The target is a DUF4019 domain-containing protein from Alphaproteobacteria, possibly a single domain of it, with the sequence: MGRPQRMIGTRKVAAGAPGAPVSRGVARGALALCALLAISPAVPAGAQTPPDYRDDRSTPEAVIESLYNAINRREFLRAWSYFRDEPDRPEFESFAKGYADTSRVRLKLGMAEAEGAAGSTYYRVPAVVEATRGGTAAVFSGCYELRLLQPGAQAEPPFQPMGIVRGNLRQSKASFEEGQGDCSVPNAPAKP

The starting design is a 90-residue minibinder with the sequence: PSADEIAAKFKELAKEVLKDYEEDSPEWKKLEDLFIDIVLYILFAPIMVYLQENKEEAKKEFQEALEELEEMLKDSPYYERYLELKALAQ

Folding the sequences together gives this model.
Amino acid sequence: MGRPQRMIGTRKVAAGAPGAPVSRGVARGALALCALLAISPAVPAGAQTPPDYRDDRSTPEAVIESLYNAINRREFLRAWSYFRDEPDRPEFESFAKGYADTSRVRLKLGMAEAEGAAGSTYYRVPAVVEATRGGTAAVFSGCYELRLLQPGAQAEPPFQPMGIVRGNLRQSKASFEEGQGDCSVPNAPAKP
Amino acid sequence: PSADEIAAKFKELAKEVLKDYEEDSPEWKKLEDLFIDIVLYILFAPIMVYLQENKEEAKKEFQEALEELEEMLKDSPYYERYLELKALAQ
Repeated sequence: MGRPQRMIGTRKVAAGAPGAPVSRGVARGALALCALLAISPAVPAGAQTPPDYRDDRSTPEAVIESLYNAINRREFLRAWSYFRDEPDRPEFESFAKGYADTSRVRLKLGMAEAEGAAGSTYYRVPAVVEATRGGTAAVFSGCYELRLLQPGAQAEPPFQPMGIVRGNLRQSKASFEEGQGDCSVPNAPAKP
Repeated sequence: PSADEIAAKFKELAKEVLKDYEEDSPEWKKLEDLFIDIVLYILFAPIMVYLQENKEEAKKEFQEALEELEEMLKDSPYYERYLELKALAQ
């Protein structure tokens, strides 16, 4: 610790090299707290032009990209529509309210892996998500699971396109740029 | 109070608490991690339910972080202020 410049993160993201050699090691702790408090793009996402409309359900990656396209366009019904009607699917009003204060989401995907099961193909996609609320950002990383129920097995309305079964993304202290998704961790058991 | 207001109060408390510890000491790092985990849960809980399969685990981890921070602050001048913020966050 050496330098008792006080331990508050605010004072020590600062700015210039202090005169002491330990400043670089010390800066890591302060940078983590300051990254939480101070991550801001040059322009707040709420002031930016929304991304172009994208609704693409042809691949598992495209579904996830379309989900976050909808969130960043503030089209919460469309965003919600990418989730399958599973027992854990949130109610639409709760979903829309939850994202209402999120100003921007960034997404980074790894390569999908597919596994067939009777009547369906299941996909697992490594993912990193950075969500920004006001001036604070959080990074989440893990895995999305999607299902394509074979179209030929569907005989009654409504048609069920490829959709998200669940996400298992946990908070990460890695930056968005350094973060990597991880599908090697098993999904949690069914809830009680 | 709004989640933004509660999170801001936890951030201010963190700044004051961390002054009392040597930077990068084990206690400083633990306190920093606890404050980060608490603030992020308060701000991002509304979307965590759509990112995590096990929503109950995330809530449990938040509650455990609150308990650990409470234990670390119980003999400090910050204890009463912490308890007020904990009540607001639940």

The site centres on the target strands carrying A131 to F140 and R166 to Q171, flanked by helical segments around L36 and F95. The binder meets it mainly with helix 2, which presents acidic residues to target K173 and then a run of largely hydrophobic side chains. The following loop and helix 3 reach target R166 to R170, while helix 1 touches target L37, R133 and T136.

All structures and outcomes here are computed, and none comes from an assay. Each mutant is compared with its parent, the best design so far, and every edit is to the binder.

## Mutant 1: Y50→V

Y50, late in helix 2, rests against target P90 and F95 and hydrogen-bonds to the backbone of S94 and F95. With Y50→V, predicted binding is stronger. The binder shifts, and the valine lies against target F95 and Y99, while binder I47 takes over from F44 in contacting target F140. A compact hydrophobic side chain probably fits this aromatic patch well enough to outweigh the lost hydrogen bonds. This mutant becomes the parent.

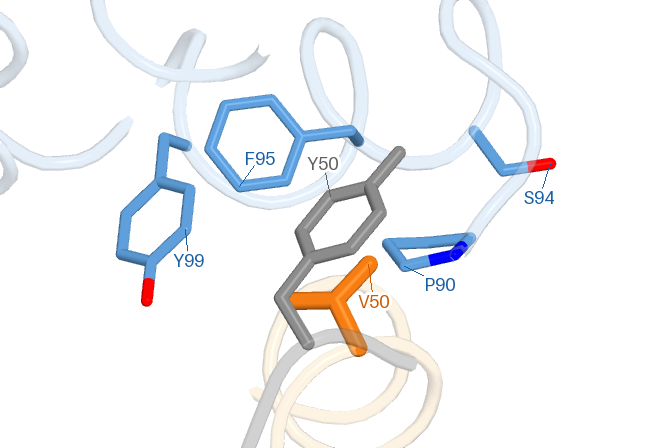
Y50→V beside target P90, S94, F95 and Y99, with the old side chain in gray, the new one in orange and target residues in blue. Dashes in these pictures mark polar contacts in a single prediction; some don't hold up in repeat predictions, and the text doesn't count them.

## Mutant 2: K9→A and I36→T

K9, in helix 1, has no steady partner on the target, whereas I36, in helix 2, touches target A32 and L33. Together, K9→A and I36→T leave predicted binding essentially unchanged. A9 makes no lasting contact, and T36 settles against target L36. Threonine keeps a branched shape and a methyl group, which may be all this position needs. Neither edit is kept.

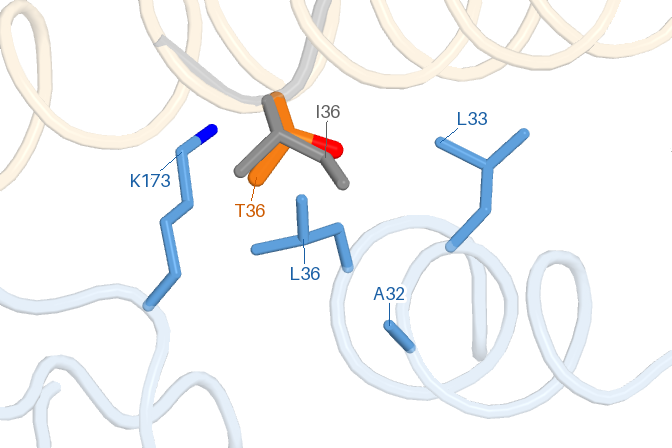
I36→T with target A32, L33, L36 and K173.

## Mutant 3: E32→A

E32→A removes a helix 2 carboxylate from a residue that only grazes target G29 and A32. The modelled interface neither improves nor deteriorates, so the parent stays. The alanine has no steady contact, and the shifted binder loses the salt bridge from its D33 to target K173. Both that bridge and the glutamate appear dispensable.

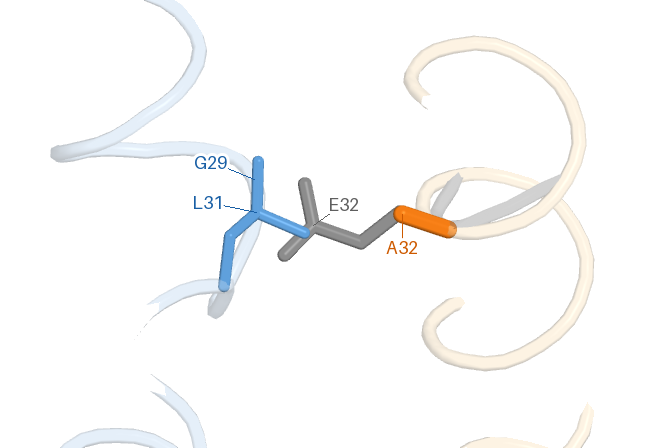
E32→A near target G29 and L31, with the old binder laid onto the new pose.

## Mutant 4: P77→W

P77 sits in a loop and makes no consistent contact with the target. The P77→W mutant is expected to bind about as well as the parent and is set aside. The tryptophan finds no partner either, so its large ring presumably has nothing to contribute.

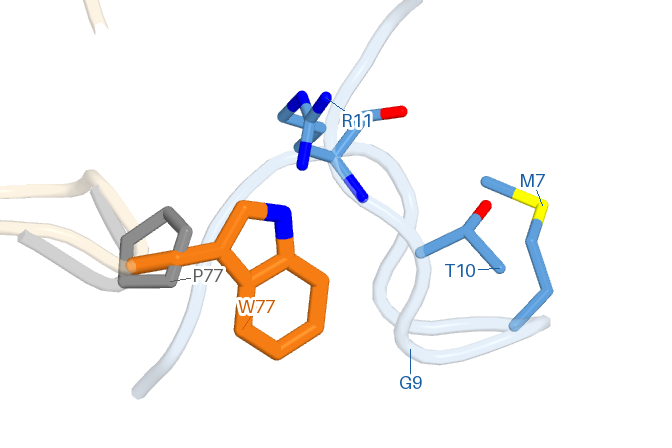
P77→W with target M7, G9, T10 and R11.

## Mutant 5: L51→S

At the end of helix 2, L51 lies against target F140 and L169, and its backbone hydrogen-bonds to that of L169. L51→S is predicted to destabilize the complex severely. The serine only brushes target D88, R166 to N168 and A188, and neighbouring contacts disappear, including binder V50 with target F95 and binder Q52 with target R170. The leucine's nonpolar bulk probably holds this end of the helix where the backbones can pair, a job for which serine is too small and polar.

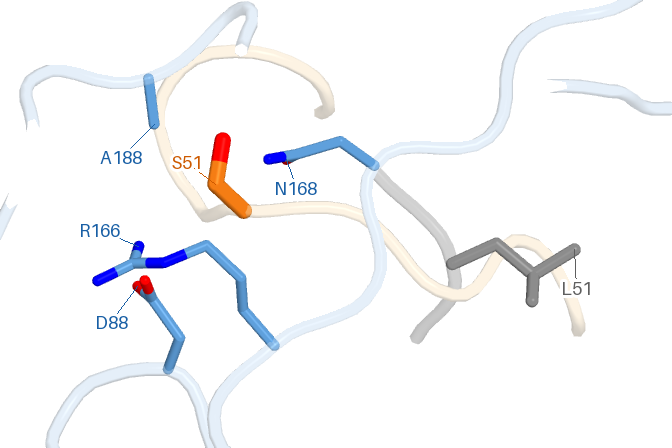
L51→S among target D88, R166, N168 and A188, with the old binder laid onto the new pose.

## Mutant 6: E53→L

E53, in the loop after helix 2, touches target N168 and hydrogen-bonds to it through both backbone and side chain. Predicted binding is much weaker with E53→L. The new leucine occupies target F140 and L169, while binder L51 loses its packing and backbone bond with L169, and binder M48 leaves F140. An extra leucine may compete for the patch that L51 normally fills, pulling the loop out of register.

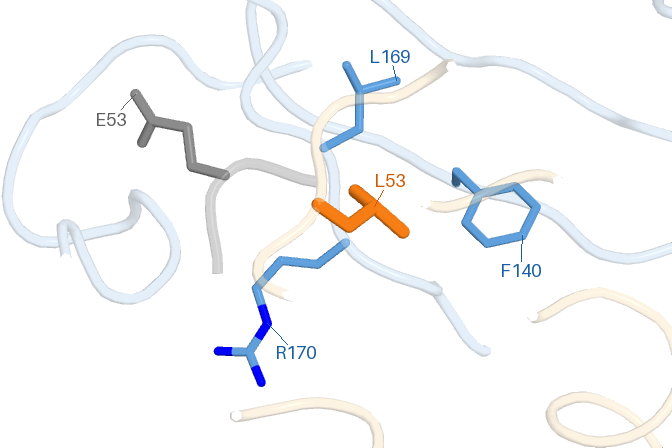
E53→L with target F140, L169 and R170, the old binder being superimposed on the new pose.

## Mutant 7: L18→E and F44→L

L18, in helix 1, makes glancing contact with target G29. F44, in helix 2, nestles among target A131 to R133 and T136 to A138. With L18→E and F44→L, the modelled interface deteriorates sharply. E18 has no steady partner, and L44 retains only target A138. Losing the broad, flat ring against these strands is the likelier cause, although the paired edits prevent a firm assignment.

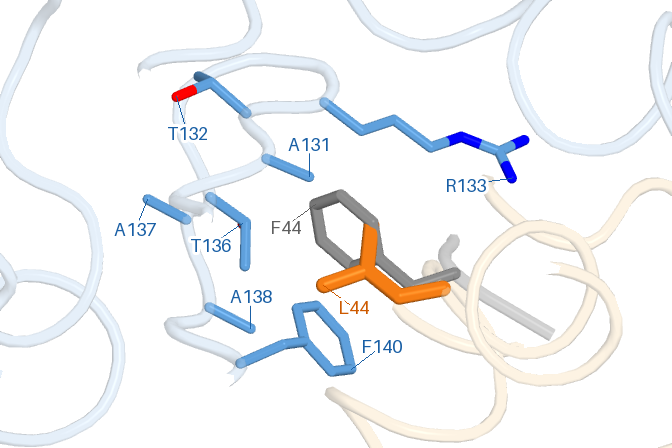
F44→L against target A131 to R133, T136 to A138 and F140.

## Mutant 8: K19→A and L40→I

K19, in helix 1, just reaches target R24, and L40, in helix 2, leans on target Q171. Predicted binding holds steady under K19→A and L40→I, and the parent is retained. A19 has no regular contact, while I40 touches target A138 as well as Q171. The two isomers seem to offer comparable nonpolar surface here.

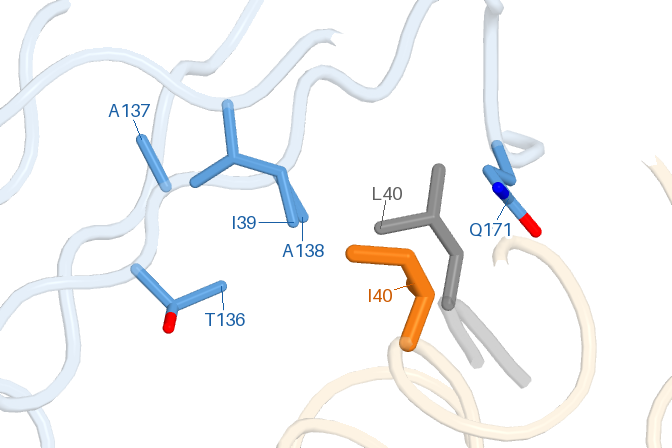
L40→I with target I39, T136 to A138 and Q171.

## Mutant 9: L18→K and F44→Y

L18→K puts a positive charge on the residue that skims target G29, and F44→Y adds a hydroxyl to the ring lodged between target A131 and A138. This mutant is expected to be a far weaker binder. K18 makes no steady contact, but Y44 still packs against the strands and gains hydrogen bonds to the backbone of target A131, R133, T136 and A138.

The contacts alone do not explain the loss. Burying a hydroxyl may cost more than those bonds repay. However, this mutant and mutant 7 both replace L18 with a charged residue, which could instead disturb the binder's own helix packing.

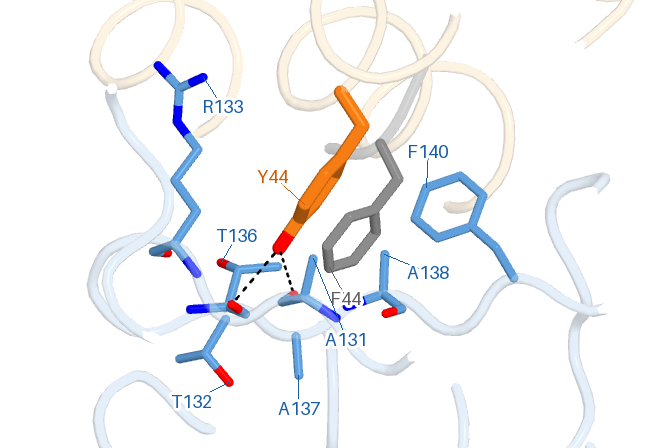
F44→Y with target A131 to R133, T136 to A138 and F140.

## Mutant 10: F35→W and L51→K

F35→W enlarges a helix 2 residue that lightly touches target L33, and L51→K places a charge where leucine meets target F140 and L169. Predicted binding is greatly reduced. The binder cannot be placed reliably, so no new contacts can be read. A lysine on this hydrophobic patch is a plausible cause, consistent with the serine result, but the bulkier tryptophan may contribute.

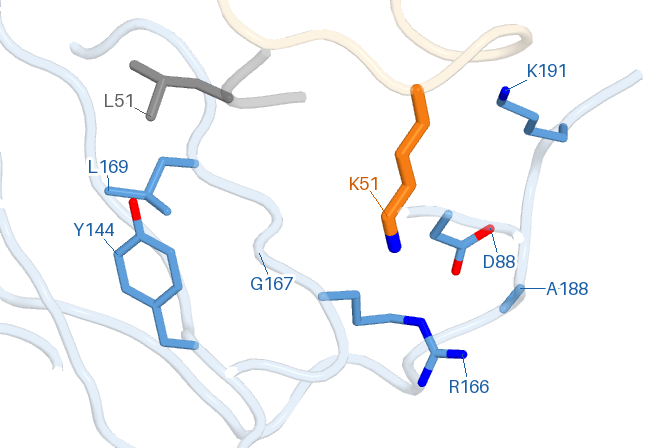
L51→K laid onto the parent's pose, near target D88, Y144, R166 and L169.

## Mutant 11: F44→I and D75→P

F44→I substitutes a branched aliphatic group for the ring on the target's A131 to A138 strands, and D75→P alters a loop residue with no steady target contact. The pair is predicted to destabilize the complex greatly, and the resulting pose is too uncertain to interpret. Proline could distort the loop. Still, a large loss now accompanies an F44 edit with L18 intact, which strengthens the inference that phenylalanine itself matters.

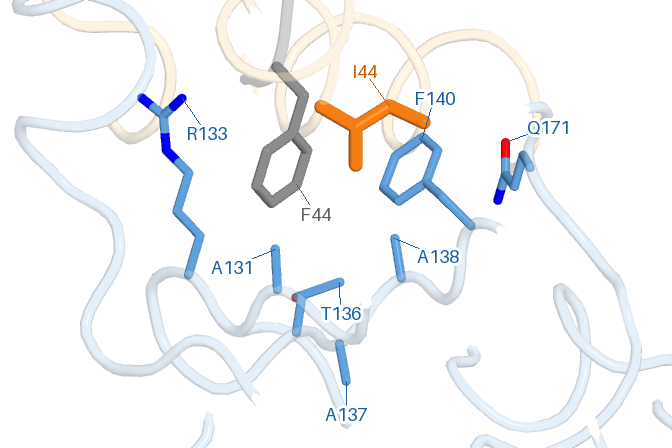
F44→I with target A131, R133, T136 to A138, F140 and Q171.

## Mutant 12: Y21→W and W28→K

Loop residue Y21 brushes target R24, and W28, early in helix 2, covers target G29. After Y21→W and W28→K, predicted binding is about the same, and neither edit is carried forward. W21 grazes target R11, and K28 has no settled partner. The contact with target G29 therefore seems to add little.

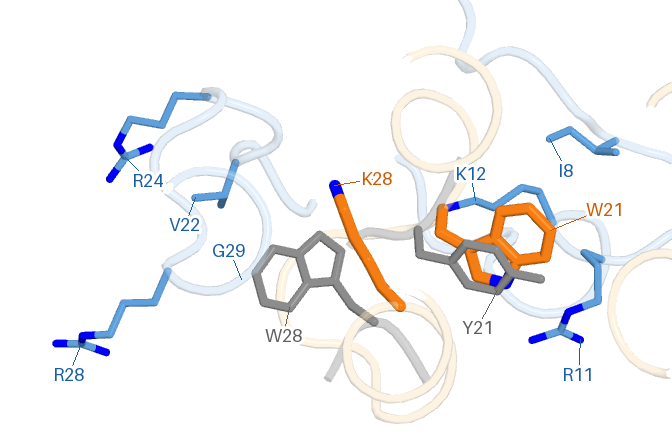
Y21→W and W28→K with target R11, R24, R28 and G29.

## Mutant 13: L43→E

L43, in helix 2, lies along target R133 and T136 and forms a backbone hydrogen bond with R133. The L43→E mutant is expected to be a weaker binder. The backbone bond survives, but the packing is lost, as is the hydrogen bond from binder K11 to target T136. No salt bridge forms between the glutamate and R133, suggesting that this position meets the arginine mainly as a surface to pack against.

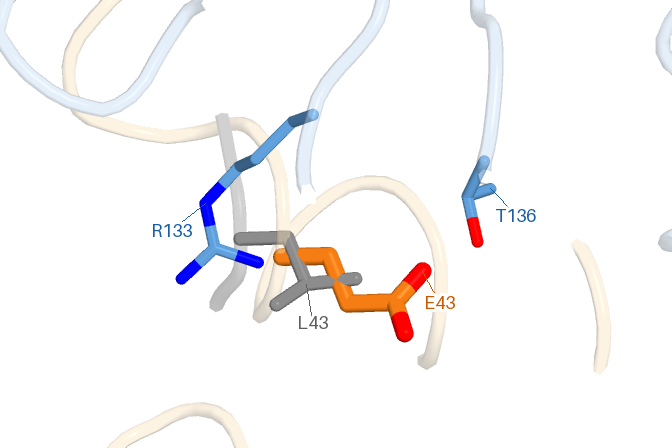
L43→E beside target R133 and T136.

## Mutant 14: D20→Y and E27→M

D20, in helix 1, has faint contacts with target M7 and P21, and E27, in helix 2, has no steady ones. The modelled interface is no better or worse for D20→Y and E27→M, so the parent stands. Y20 now touches target A20, and M27 touches target G9. These small residues lie outside the main site in a possibly flexible stretch, where added contact may be worth little.

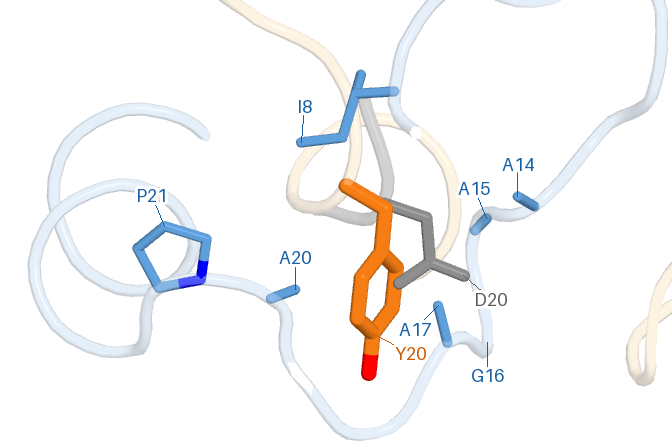
D20→Y with target I8, A14 to A17, A20 and P21.

## Mutant 15: N54→I

N54 belongs to the loop after helix 2 and has no persistent target contact. With N54→I, predicted binding is far weaker. The isoleucine scarcely reaches target A188, while binder Q52 leaves target R170 and binder E53 loses its backbone bond to target N168. Asparagine readily adopts turn conformations that β-branched isoleucine resists, so the effect is probably indirect, through the shape of the loop.

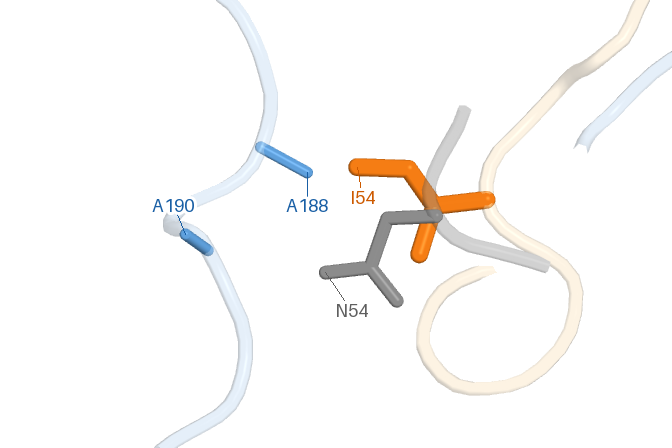
N54→I near target A188 and A190.

## Mutant 16: P46→D and I47→L

In the parent, which still carries only Y50→V, helix 2 residue P46 touches target G98, and I47 touches target Y99 and F140. The modelled interface improves with P46→D and I47→L, and both edits are carried forward. D46 lies against target K97, and L47 spans G98, Y99 and F140. Binder F44 regains target F140 and binder L40 regains target A138, although L51 no longer packs against target L169.

Removing a proline may relax the helix, aspartate complements the nearby lysine, and leucine favors helices more than isoleucine does. Neither edit is tested alone, so the gain belongs to the pair.

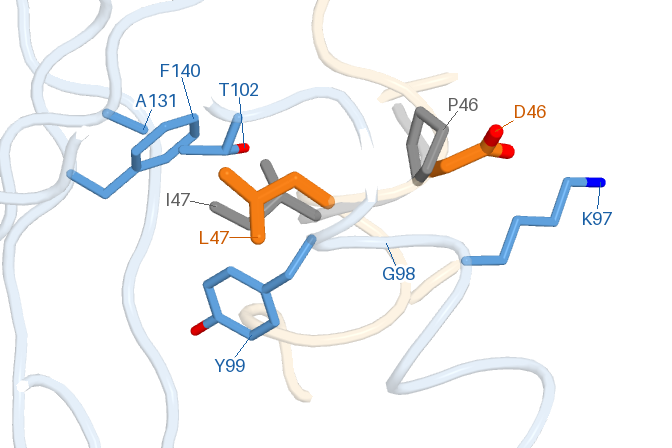
P46→D and I47→L with target K97, G98, Y99 and F140.

## Mutant 17: L40→K

In the new parent, L40 contacts target A138 and Q171. Predicted binding is effectively unchanged by L40→K, which is not kept. The lysine still touches Q171, probably through its aliphatic stem. A salt bridge appears between binder D46 and target K97, while binder D33 loses its bridge to target K173 and F44 leaves target F140. Position 40 may be exposed enough to accommodate a charge.

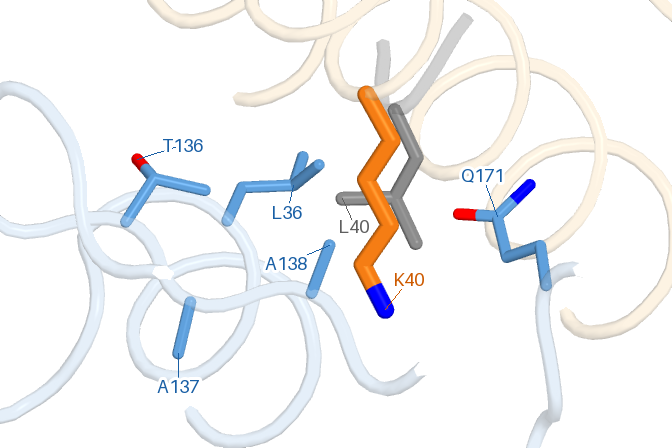
L40→K with target L36, T136 to A138 and Q171.

## The final design and the target's preferences

The best design is mutant 16, which combines Y50→V, P46→D and I47→L. It has a confidently modelled interface and is expected to be a much stronger binder than the starting design. Its sequence is: PSADEIAAKFKELAKEVLKDYEEDSPEWKKLEDLFIDIVLYILFADLMVVLQENKEEAKKEFQEALEELEEMLKDSPYYERYLELKALAQ

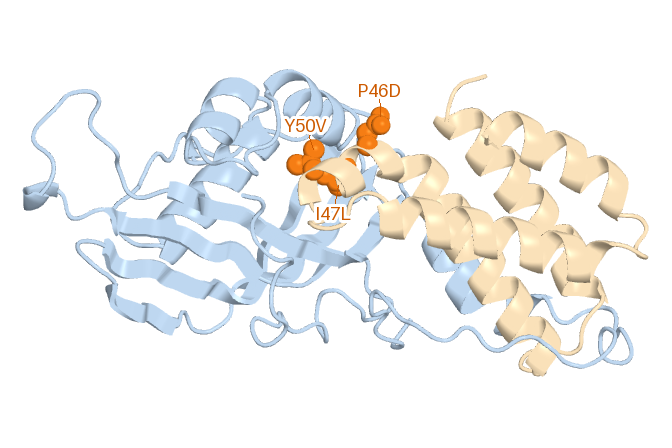
The whole final complex, with the target in pale blue, the binder in pale orange and side chains that differ from the start as orange spheres.

The predictions favor a closely fitted hydrophobic face on the second half of binder helix 2. Leucine suits position 43, against target R133 and T136, and position 51, where it meets target F140 and pairs its backbone with L169. Phenylalanine appears preferred at 44, although every replacement there comes with another edit. Toward the target helix spanning F95 to Y99, the favored residues are a compact valine at 50 and aspartate at 46 together with leucine at 47. In the following loop, the predictions favor polar E53, which bonds to target N168, and N54, which probably shapes the turn.

The changes to avoid are those predicted to weaken binding: polar or charged replacements for binder L43 and L51, hydrophobic replacements for E53 and N54, and probably any departure from F44. Charge at position 18 remains suspect. Position 40 tolerates isoleucine or lysine, and little predicted benefit comes from the salt bridge between binder D33 and target K173 or from extra contacts with the target's N-terminal stretch.